Q: The target is a phage head closure protein from Bacteroidaceae, with this sequence: MQAGLLRDWVEIQQETVERDQLGGETRKWETILRTRARIQDKSGDLKEENREAVFTAIKNVSIRYRPGITRNMRLAWGGENYRILSIDRNRKNMSWDIKCELINE

The starting nanobody, numbered sequentially like the target, is: QVQLQESGGGLVQAGGSLRLSCVASGRVDSNFWMVWFRQAPGKERKFVAAILRRRIVYAESVKGRFTISRDNAKNTVHLQMNSLKPEDTAVYYCHSFPVTNEDEYWGKGTQVTVSS

This is the structural model for those sequences.
Amino acid sequence: MQAGLLRDWVEIQQETVERDQLGGETRKWETILRTRARIQDKSGDLKEENREAVFTAIKNVSIRYRPGITRNMRLAWGGENYRILSIDRNRKNMSWDIKCELINE
Amino acid sequence: QVQLQESGGGLVQAGGSLRLSCVASGRVDSNFWMVWFRQAPGKERKFVAAILRRRIVYAESVKGRFTISRDNAKNTVHLQMNSLKPEDTAVYYCHSFPVTNEDEYWGKGTQVTVSS
Repeated sequence: MQAGLLRDWVEIQQETVERDQLGGETRKWETILRTRARIQDKSGDLKEENREAVFTAIKNVSIRYRPGITRNMRLAWGGENYRILSIDRNRKNMSWDIKCELINE
Repeated sequence: QVQLQESGGGLVQAGGSLRLSCVASGRVDSNFWMVWFRQAPGKERKFVAAILRRRIVYAESVKGRFTISRDNAKNTVHLQMNSLKPEDTAVYYCHSFPVTNEDEYWGKGTQVTVSS
């Protein structure tokens, strides 16, 4: 994959569990990879069968292939967090093609 | 800046065990992924196992047979390979990259041959 097409920095994060001294558990997100990405905005999916159009913040993100990336992780970009919907290996481009959607909160 | 040197390859009978080591020189710390790949003749290089801190990932074909471990004091990662099969025959490569940037490093590889 050519570096000139990878214009943004993204973080891939994994949820981890921390325990306090009273046995309580706090879940936190740990960055396991920070890498350049190509991010393509997709407009929300317009469902004509629904009474009104529904917009979702879906991004198609390409990153260089790295092992260890799974669907239970999330993507952080631009101060927002994204749920990973799919991860497909693109062997021709040596990349992961990730579809993700904005997590509202 | 980072050099990786594999060792421990060799010839082993099917069902046997072998332990690979990869020593990293240079500035490698707990924020570096340490990874094993393998490549059989005429085939693409394939992921085997990876470790970052306490996170460990295995390829499905080796789960339960191979164990990756890391000795940060010696900048060394190991791959314990048990119940070896002829299909495990390949050159095994050590690979590393930091969490924080696009650097990546590869060793020269070590041959593992599993005979029936």

All structures and binding effects here are computed predictions, not measurements.

Does the nanobody's V57N, E102K variant lose predicted affinity for the target?

A: Yes, a great deal, and it cannot be placed reliably. In CDR2, V57 rests against the target's G68, while in CDR3, E102 hydrogen-bonds to the target's T35 and R36 backbone. Lysine brings positive charge to an arginine-rich patch and asparagine makes a nonpolar contact polar, so either could be responsible. The starting design remains the template, the best so far and the basis for further mutations.

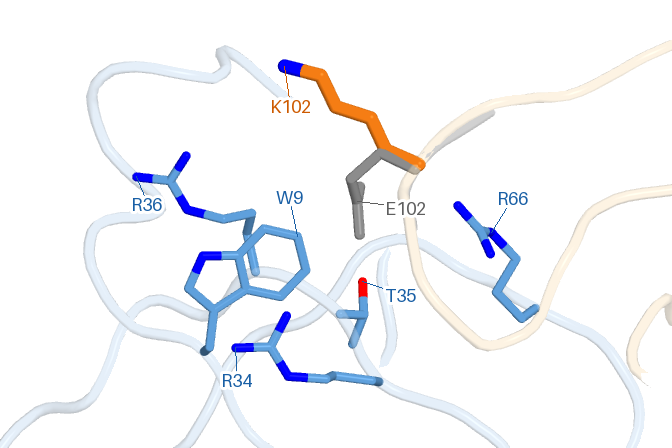
E102K is laid onto the template's pose near target T35, R36 and R66, with the old side chain gray, the new one orange and target residues blue. In every panel, a dashed line is a polar contact in that particular model; a bond that most other predictions lack is treated as absent in the text.

Q: Does L52V with N101E favour binding in the model, or disfavour it?

A: It disfavours it. In CDR2, the shorter valine gives up L52's contact with target I32. In CDR3, N101 only grazes the target, whereas glutamate forms a salt bridge with R66 and a hydrogen bond with T35. However, the binder's E102 loses its own bond to T35, and its F97 loses target L33 and P67. These losses may outweigh the gains.

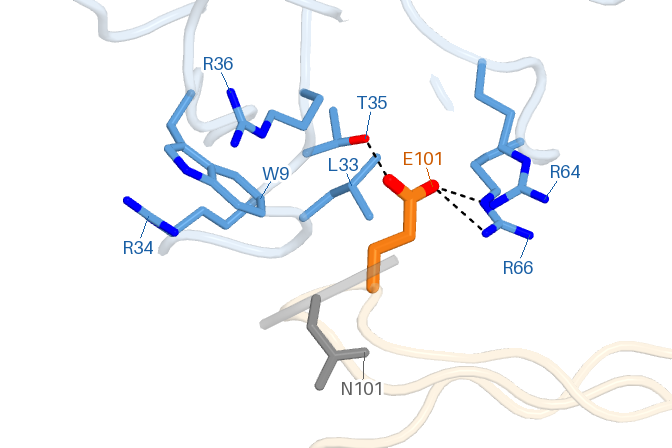
N101E is shown with target L33, T35, R64 and R66.

Q: How would E102D with E104V change predicted engagement with the target?

A: It weakens it sharply, leaving no trustworthy pose. Aspartate keeps E102's charge but may be too short for its hydrogen bonds, and valine cannot reproduce the salt bridge from E104, also in CDR3, to target R64.

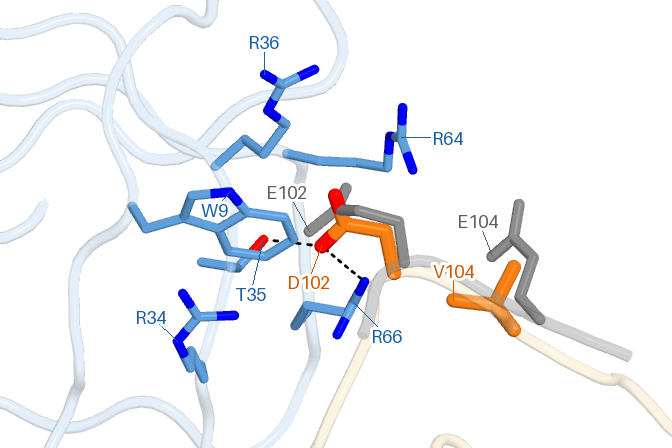
E102D and E104V are shown with target T35, R36, R64 and R66.

Q: Is W33V with F97Y expected to weaken or strengthen the binder's grip?

A: To weaken it greatly, with the placement uncertain. The binder's W33, in CDR1, covers target I32 and G68 and hydrogen-bonds to the I32 backbone, a bond valine's side chain cannot make. Its F97, in CDR3, lies against target L33, R66 and P67, where an added hydroxyl may fit poorly.

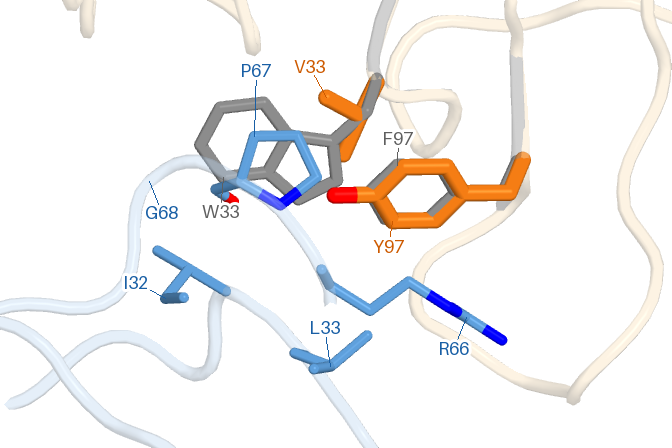
W33V and F97Y are laid onto the template's pose beside target I32, L33, P67 and G68.

Q: Does the L52D, F97H variant lose computed affinity?

A: Yes, heavily, and no dependable complex emerges. Aspartate puts a charge where L52 meets target I32, and histidine offers target L33 and P67 a smaller, more polar ring. Both plausibly spoil hydrophobic contacts.

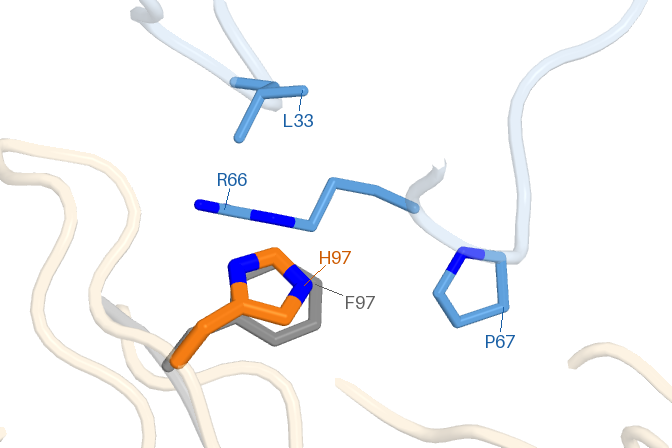
F97H is laid onto the template's pose beside target L33, R66 and P67.

Q: Does V99A with T100D favour or disfavour predicted binding?

A: It strongly disfavours it, and the pose is unresolved. In CDR3, V99 sits along the target strand at T31, I32 and L33 and makes a backbone hydrogen bond with R34. Alanine strips away much of that side chain. T100 only brushes R34, so V99A is the likelier cause, though it is not isolated.

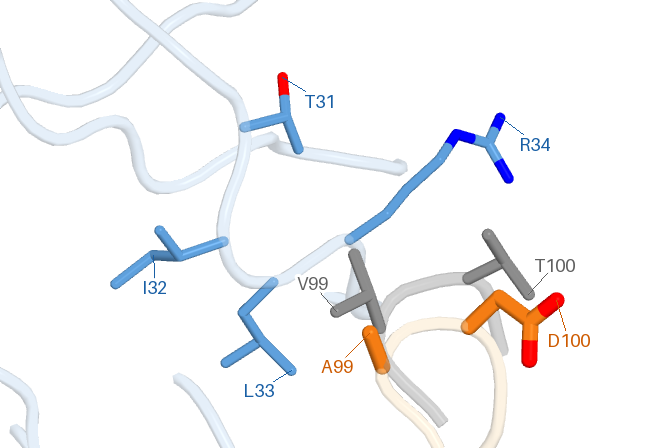
V99A and T100D are shown with target T31, I32, L33 and R34.

Q: How would R55Y with N101S change the modelled engagement?

A: It strengthens it. In CDR2, R55 hydrogen-bonds to target Q14 and the G68 backbone and touches M73. Tyrosine instead lies against Q14 and I32 and hydrogen-bonds to E30. Serine at 101 stays marginal, like asparagine, so the ring may explain the gain, which comes despite the binder's E104 losing its bridge to target R64. This design becomes the template.

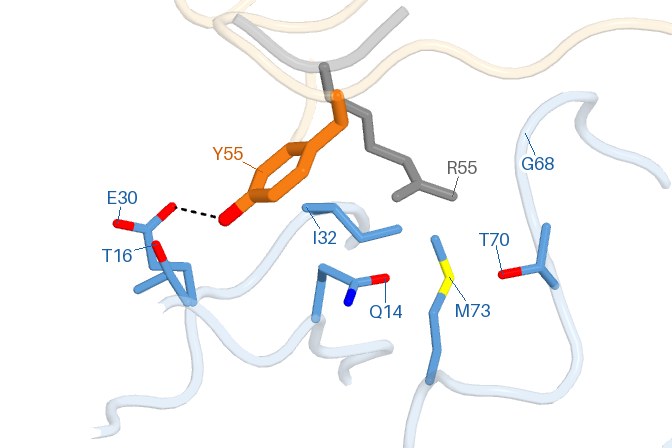
R55Y is shown with target Q14, E30, I32, G68 and M73.

Q: Would R53L with E104L weaken or strengthen the predicted grip?

A: Weaken it, by a wide margin. In this template R53, in CDR2, forms a salt bridge with target E30, and E104 forms one with target R66. Leucine at 53 finds no lasting contact, and leucine at 104 merely leans on R66. A new bridge from the binder's E102 to target R64 apparently cannot compensate.

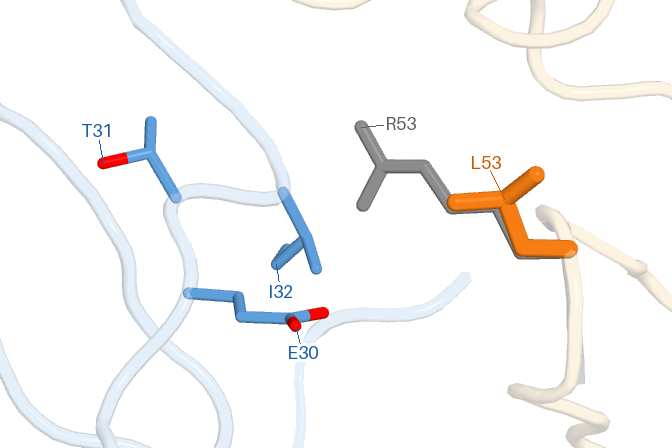
R53L is shown with target E30, T31 and I32.

Q: Does the R53P, E104Q variant lose affinity in the prediction?

A: Yes, it does. The same salt bridges disappear, with proline making no stable contact and glutamine only skimming target R64 and R66. The binder's E102 now pairs with both arginines, which may explain why the loss is milder than with the leucines.

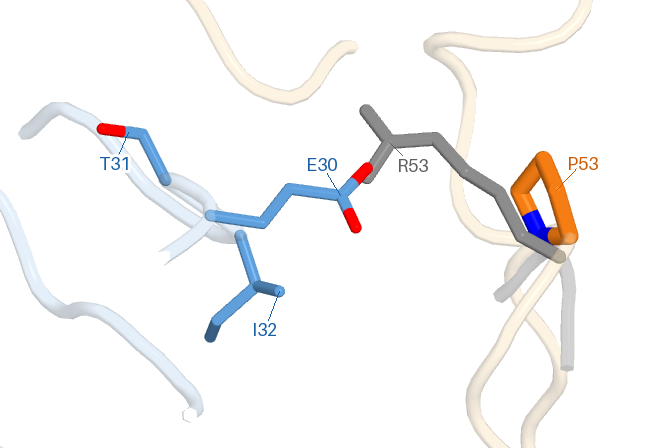
R53P is shown with target E30, T31 and I32.

Q: Does Y55L with F97Q favour modelled binding or disfavour it?

A: It disfavours it. Leucine loses tyrosine's hydrogen bond to target E30 and barely reaches Q14 and I32. Glutamine keeps F97's contact with target R66 but not those with L33 and P67. The binder's R53 gains a hydrogen bond to the target's T31 backbone, but the thinner packing seems to matter more.

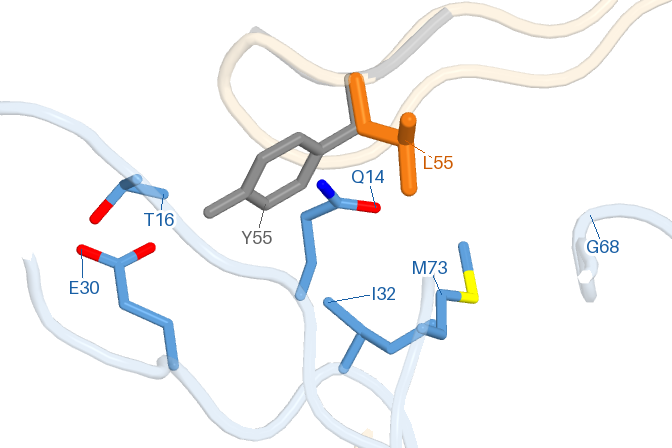
Y55L is shown with target Q14, E30, I32 and M73.

Q: How would R54S with F97V change computed engagement?

A: It weakens it substantially. In CDR2, R54 only brushes target T16, and serine makes no steady contact. Valine at 97 keeps target R66 but loses L33 and P67, as glutamine does. This suggests that being nonpolar is not enough without the ring's reach.

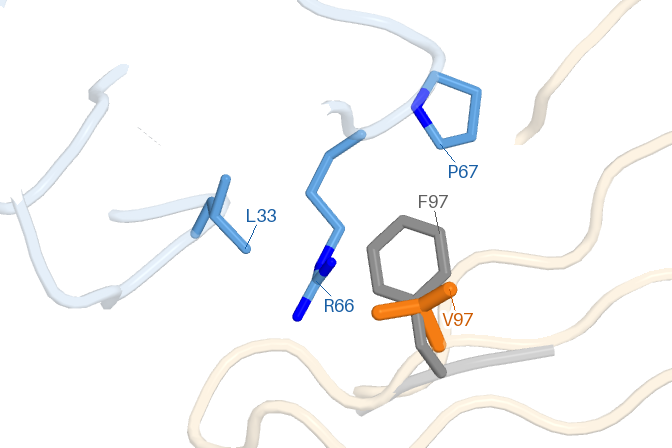
F97V is shown with target L33, R66 and P67.

Q: Is L52W with E102L predicted to loosen or tighten the grip?

A: To loosen it severely, with no credible binding position. Tryptophan may be too bulky for L52's place against target I32. Leucine at 102 lacks the carboxylate with which glutamate hydrogen-bonds to target T35 and the R36 backbone.

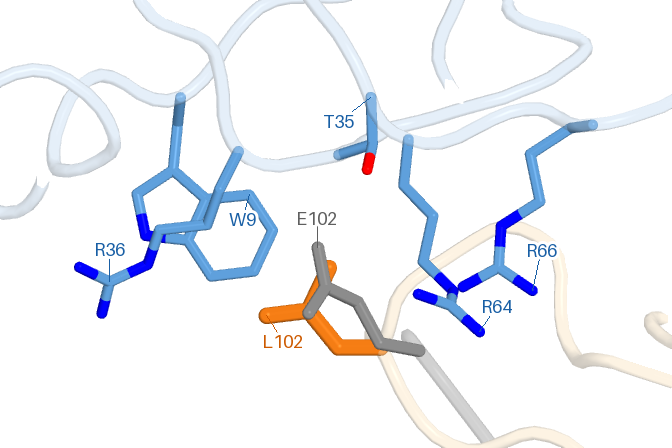
E102L is shown with target T35, R36, R64 and R66.

Q: Does the V99N, D103Y variant lose predicted affinity?

A: Yes, a lot. Asparagine keeps the backbone bond to target R34 but loses V99's packing along T31, I32 and L33. Position 103, in CDR3, hardly meets target R66 with either residue. The binder's E104 regains target R64, but its R53, F97 and E102 lose E30, L33 and T35 respectively, suggesting a wider disturbance.

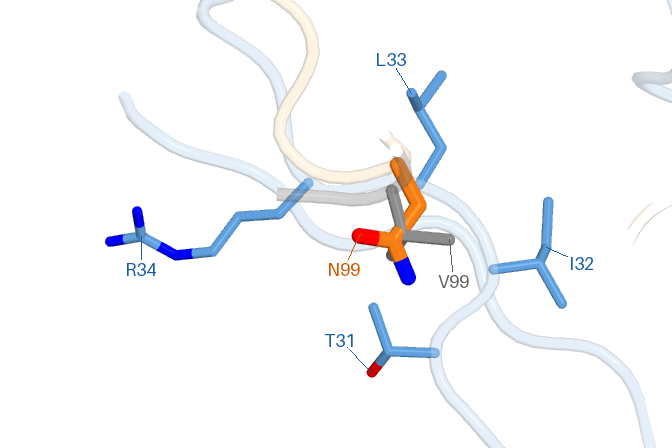
V99N is shown with target T31, I32, L33 and R34.

Q: Does L52D with E102Y favour or disfavour binding, as computed?

A: It disfavours it heavily, and the model cannot settle on a pose. Aspartate again replaces the leucine facing hydrophobic target I32, while a large neutral ring replaces the glutamate bonded to target T35 and R36. Their separate effects are unknown.

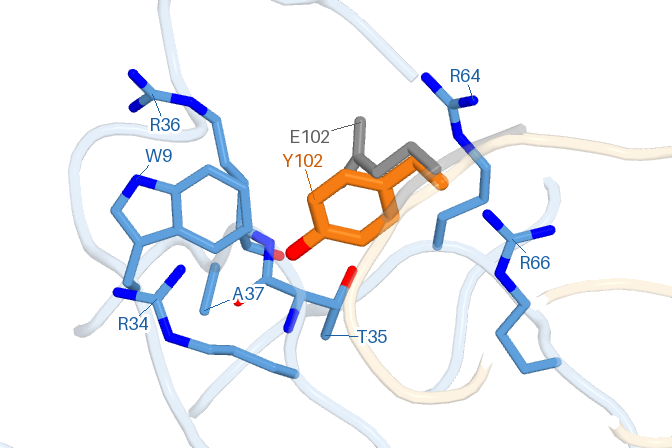
E102Y is laid onto the template's pose near target T35, R36, R64 and R66.

Q: How would V57T with V99A change the expected engagement?

A: It weakens it greatly. Threonine preserves V57's contact with target G68. Alanine keeps the backbone bond to target R34 but loses T31, I32 and L33, and the binder's F97 also loses L33. Although its E102 gains a bridge to target R66, the result resembles V99N, suggesting that the backbone bond needs valine's packing alongside it.

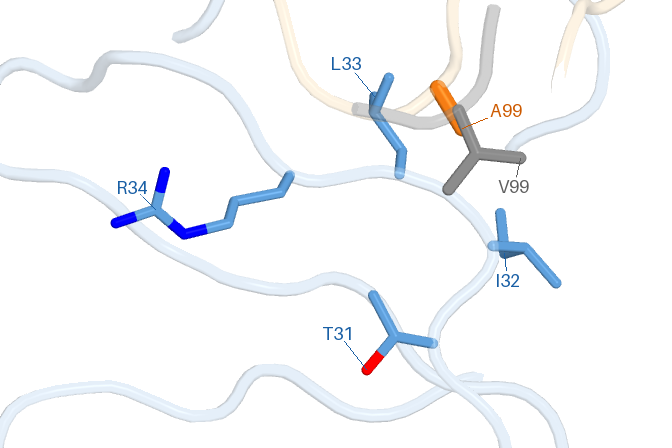
V99A is shown with target T31, I32, L33 and R34.

Q: Would W33F with F97W weaken or strengthen the modelled grip?

A: Weaken it drastically, leaving the arrangement in doubt. Both positions stay aromatic, but phenylalanine lacks the NH that W33 can offer the target's I32 backbone, and tryptophan may crowd target L33, R66 and P67. Aromatic residues do not seem interchangeable here.

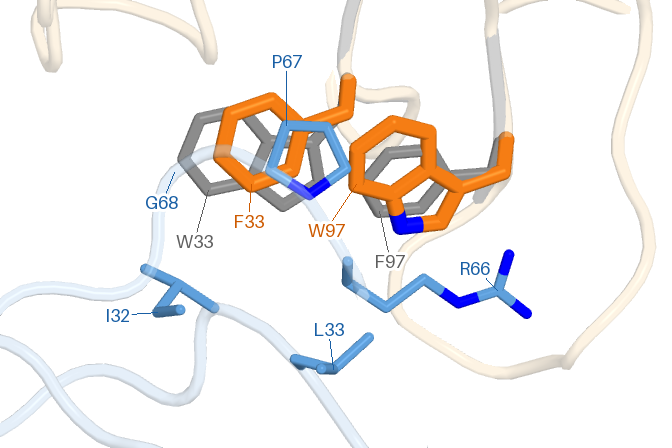
W33F and F97W are laid onto the template's pose beside target I32, L33, R66 and P67.

Q: Does the T100V, S101L variant lose computed affinity?

A: No, it is roughly preserved. Both original residues are marginal. Valine now rests against target R34, while leucine contacts L33, T35 and R66 and makes a backbone bond with R34. Meanwhile the binder's E102 loses its hydrogen bonds to target T35 and R36, perhaps cancelling the gain. The template stays as it is.

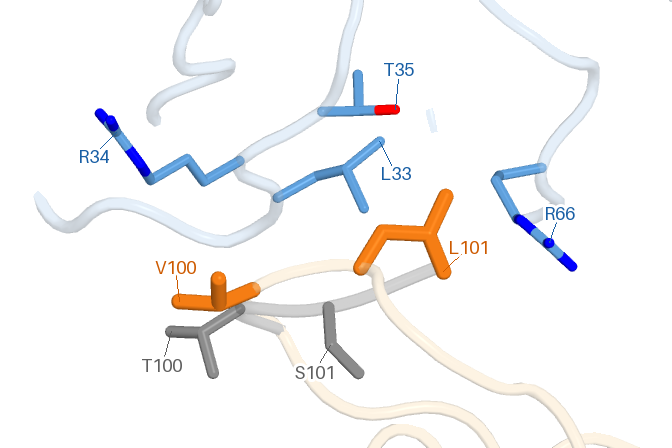
T100V and S101L are shown with target L33, R34, T35 and R66.

Q: Does Y55L with S101D favour or disfavour predicted binding?

A: It favours it, and both mutations enter the template. Leucine gives up tyrosine's contacts with target E30 and I32 but nestles against Q14 and M73. Where serine only grazes the target, aspartate contacts L33, hydrogen-bonds to T35 and forms salt bridges with R64 and R66, while the binder's E102 releases T35 and R36. Charge pairing probably drives the gain, though neither mutation is isolated. Glutamate at 101 also reaches R66 yet belongs to a poorer design, so its length or the accompanying L52V may matter.

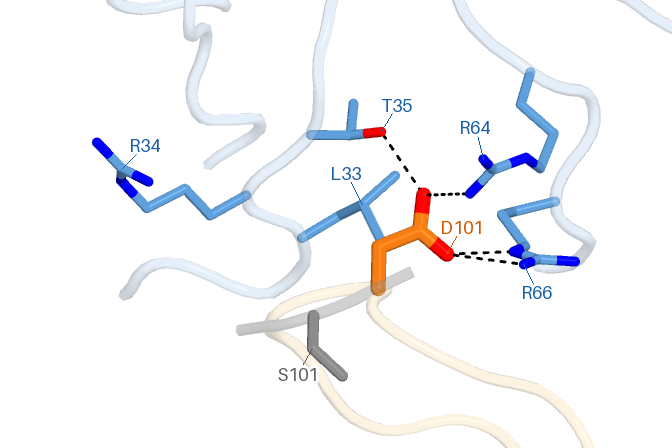
S101D is shown with target L33, T35, R64 and R66.

Q: Which design is best overall?

A: This last one, which differs from the start by R55L and N101D. It is predicted to bind far better, with a confidently modelled interface: QVQLQESGGGLVQAGGSLRLSCVASGRVDSNFWMVWFRQAPGKERKFVAAILRRLIVYAESVKGRFTISRDNAKNTVHLQMNSLKPEDTAVYYCHSFPVTDEDEYWGKGTQVTVSS

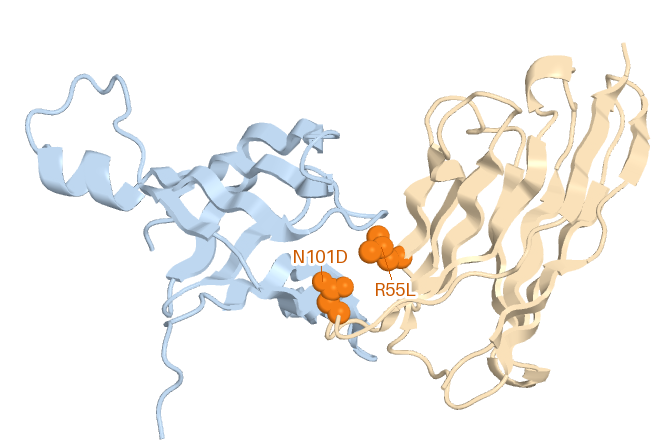
The whole final complex shows the target in pale blue, the binder in pale orange and the side chains that differ from the start as orange spheres.

Q: What does this target want from a binder?

A: The predictions favour closely fitted hydrophobic residues against the target's T31 to L33 strand and its P67 and G68 loop. On the binder, that means tryptophan at 33, leucine at 52, phenylalanine at 97 and valine at 99, whose backbone also bonds to target R34. Binder V35, F37 and F47 surround target P67, and V57 meets G68 and T70, though only 57 is varied among these.

Around this core they favour complementary charges: binder R53 for target E30, and D101 and E104 for the R64 and R66 patch. Framework E44, never varied, pairs with target R91. Tyrosine and leucine at binder position 55 each appear in an improved design, lying against target Q14.

The predictions argue against shrinking, enlarging or adding polarity to the core residues, and against removing the charges at 53 and 104. Every design replacing E102 also fares much worse, although its hydrogen bonds to target T35 and R36 are absent from the final complex. Because the mutations come in pairs, these preferences remain inferences.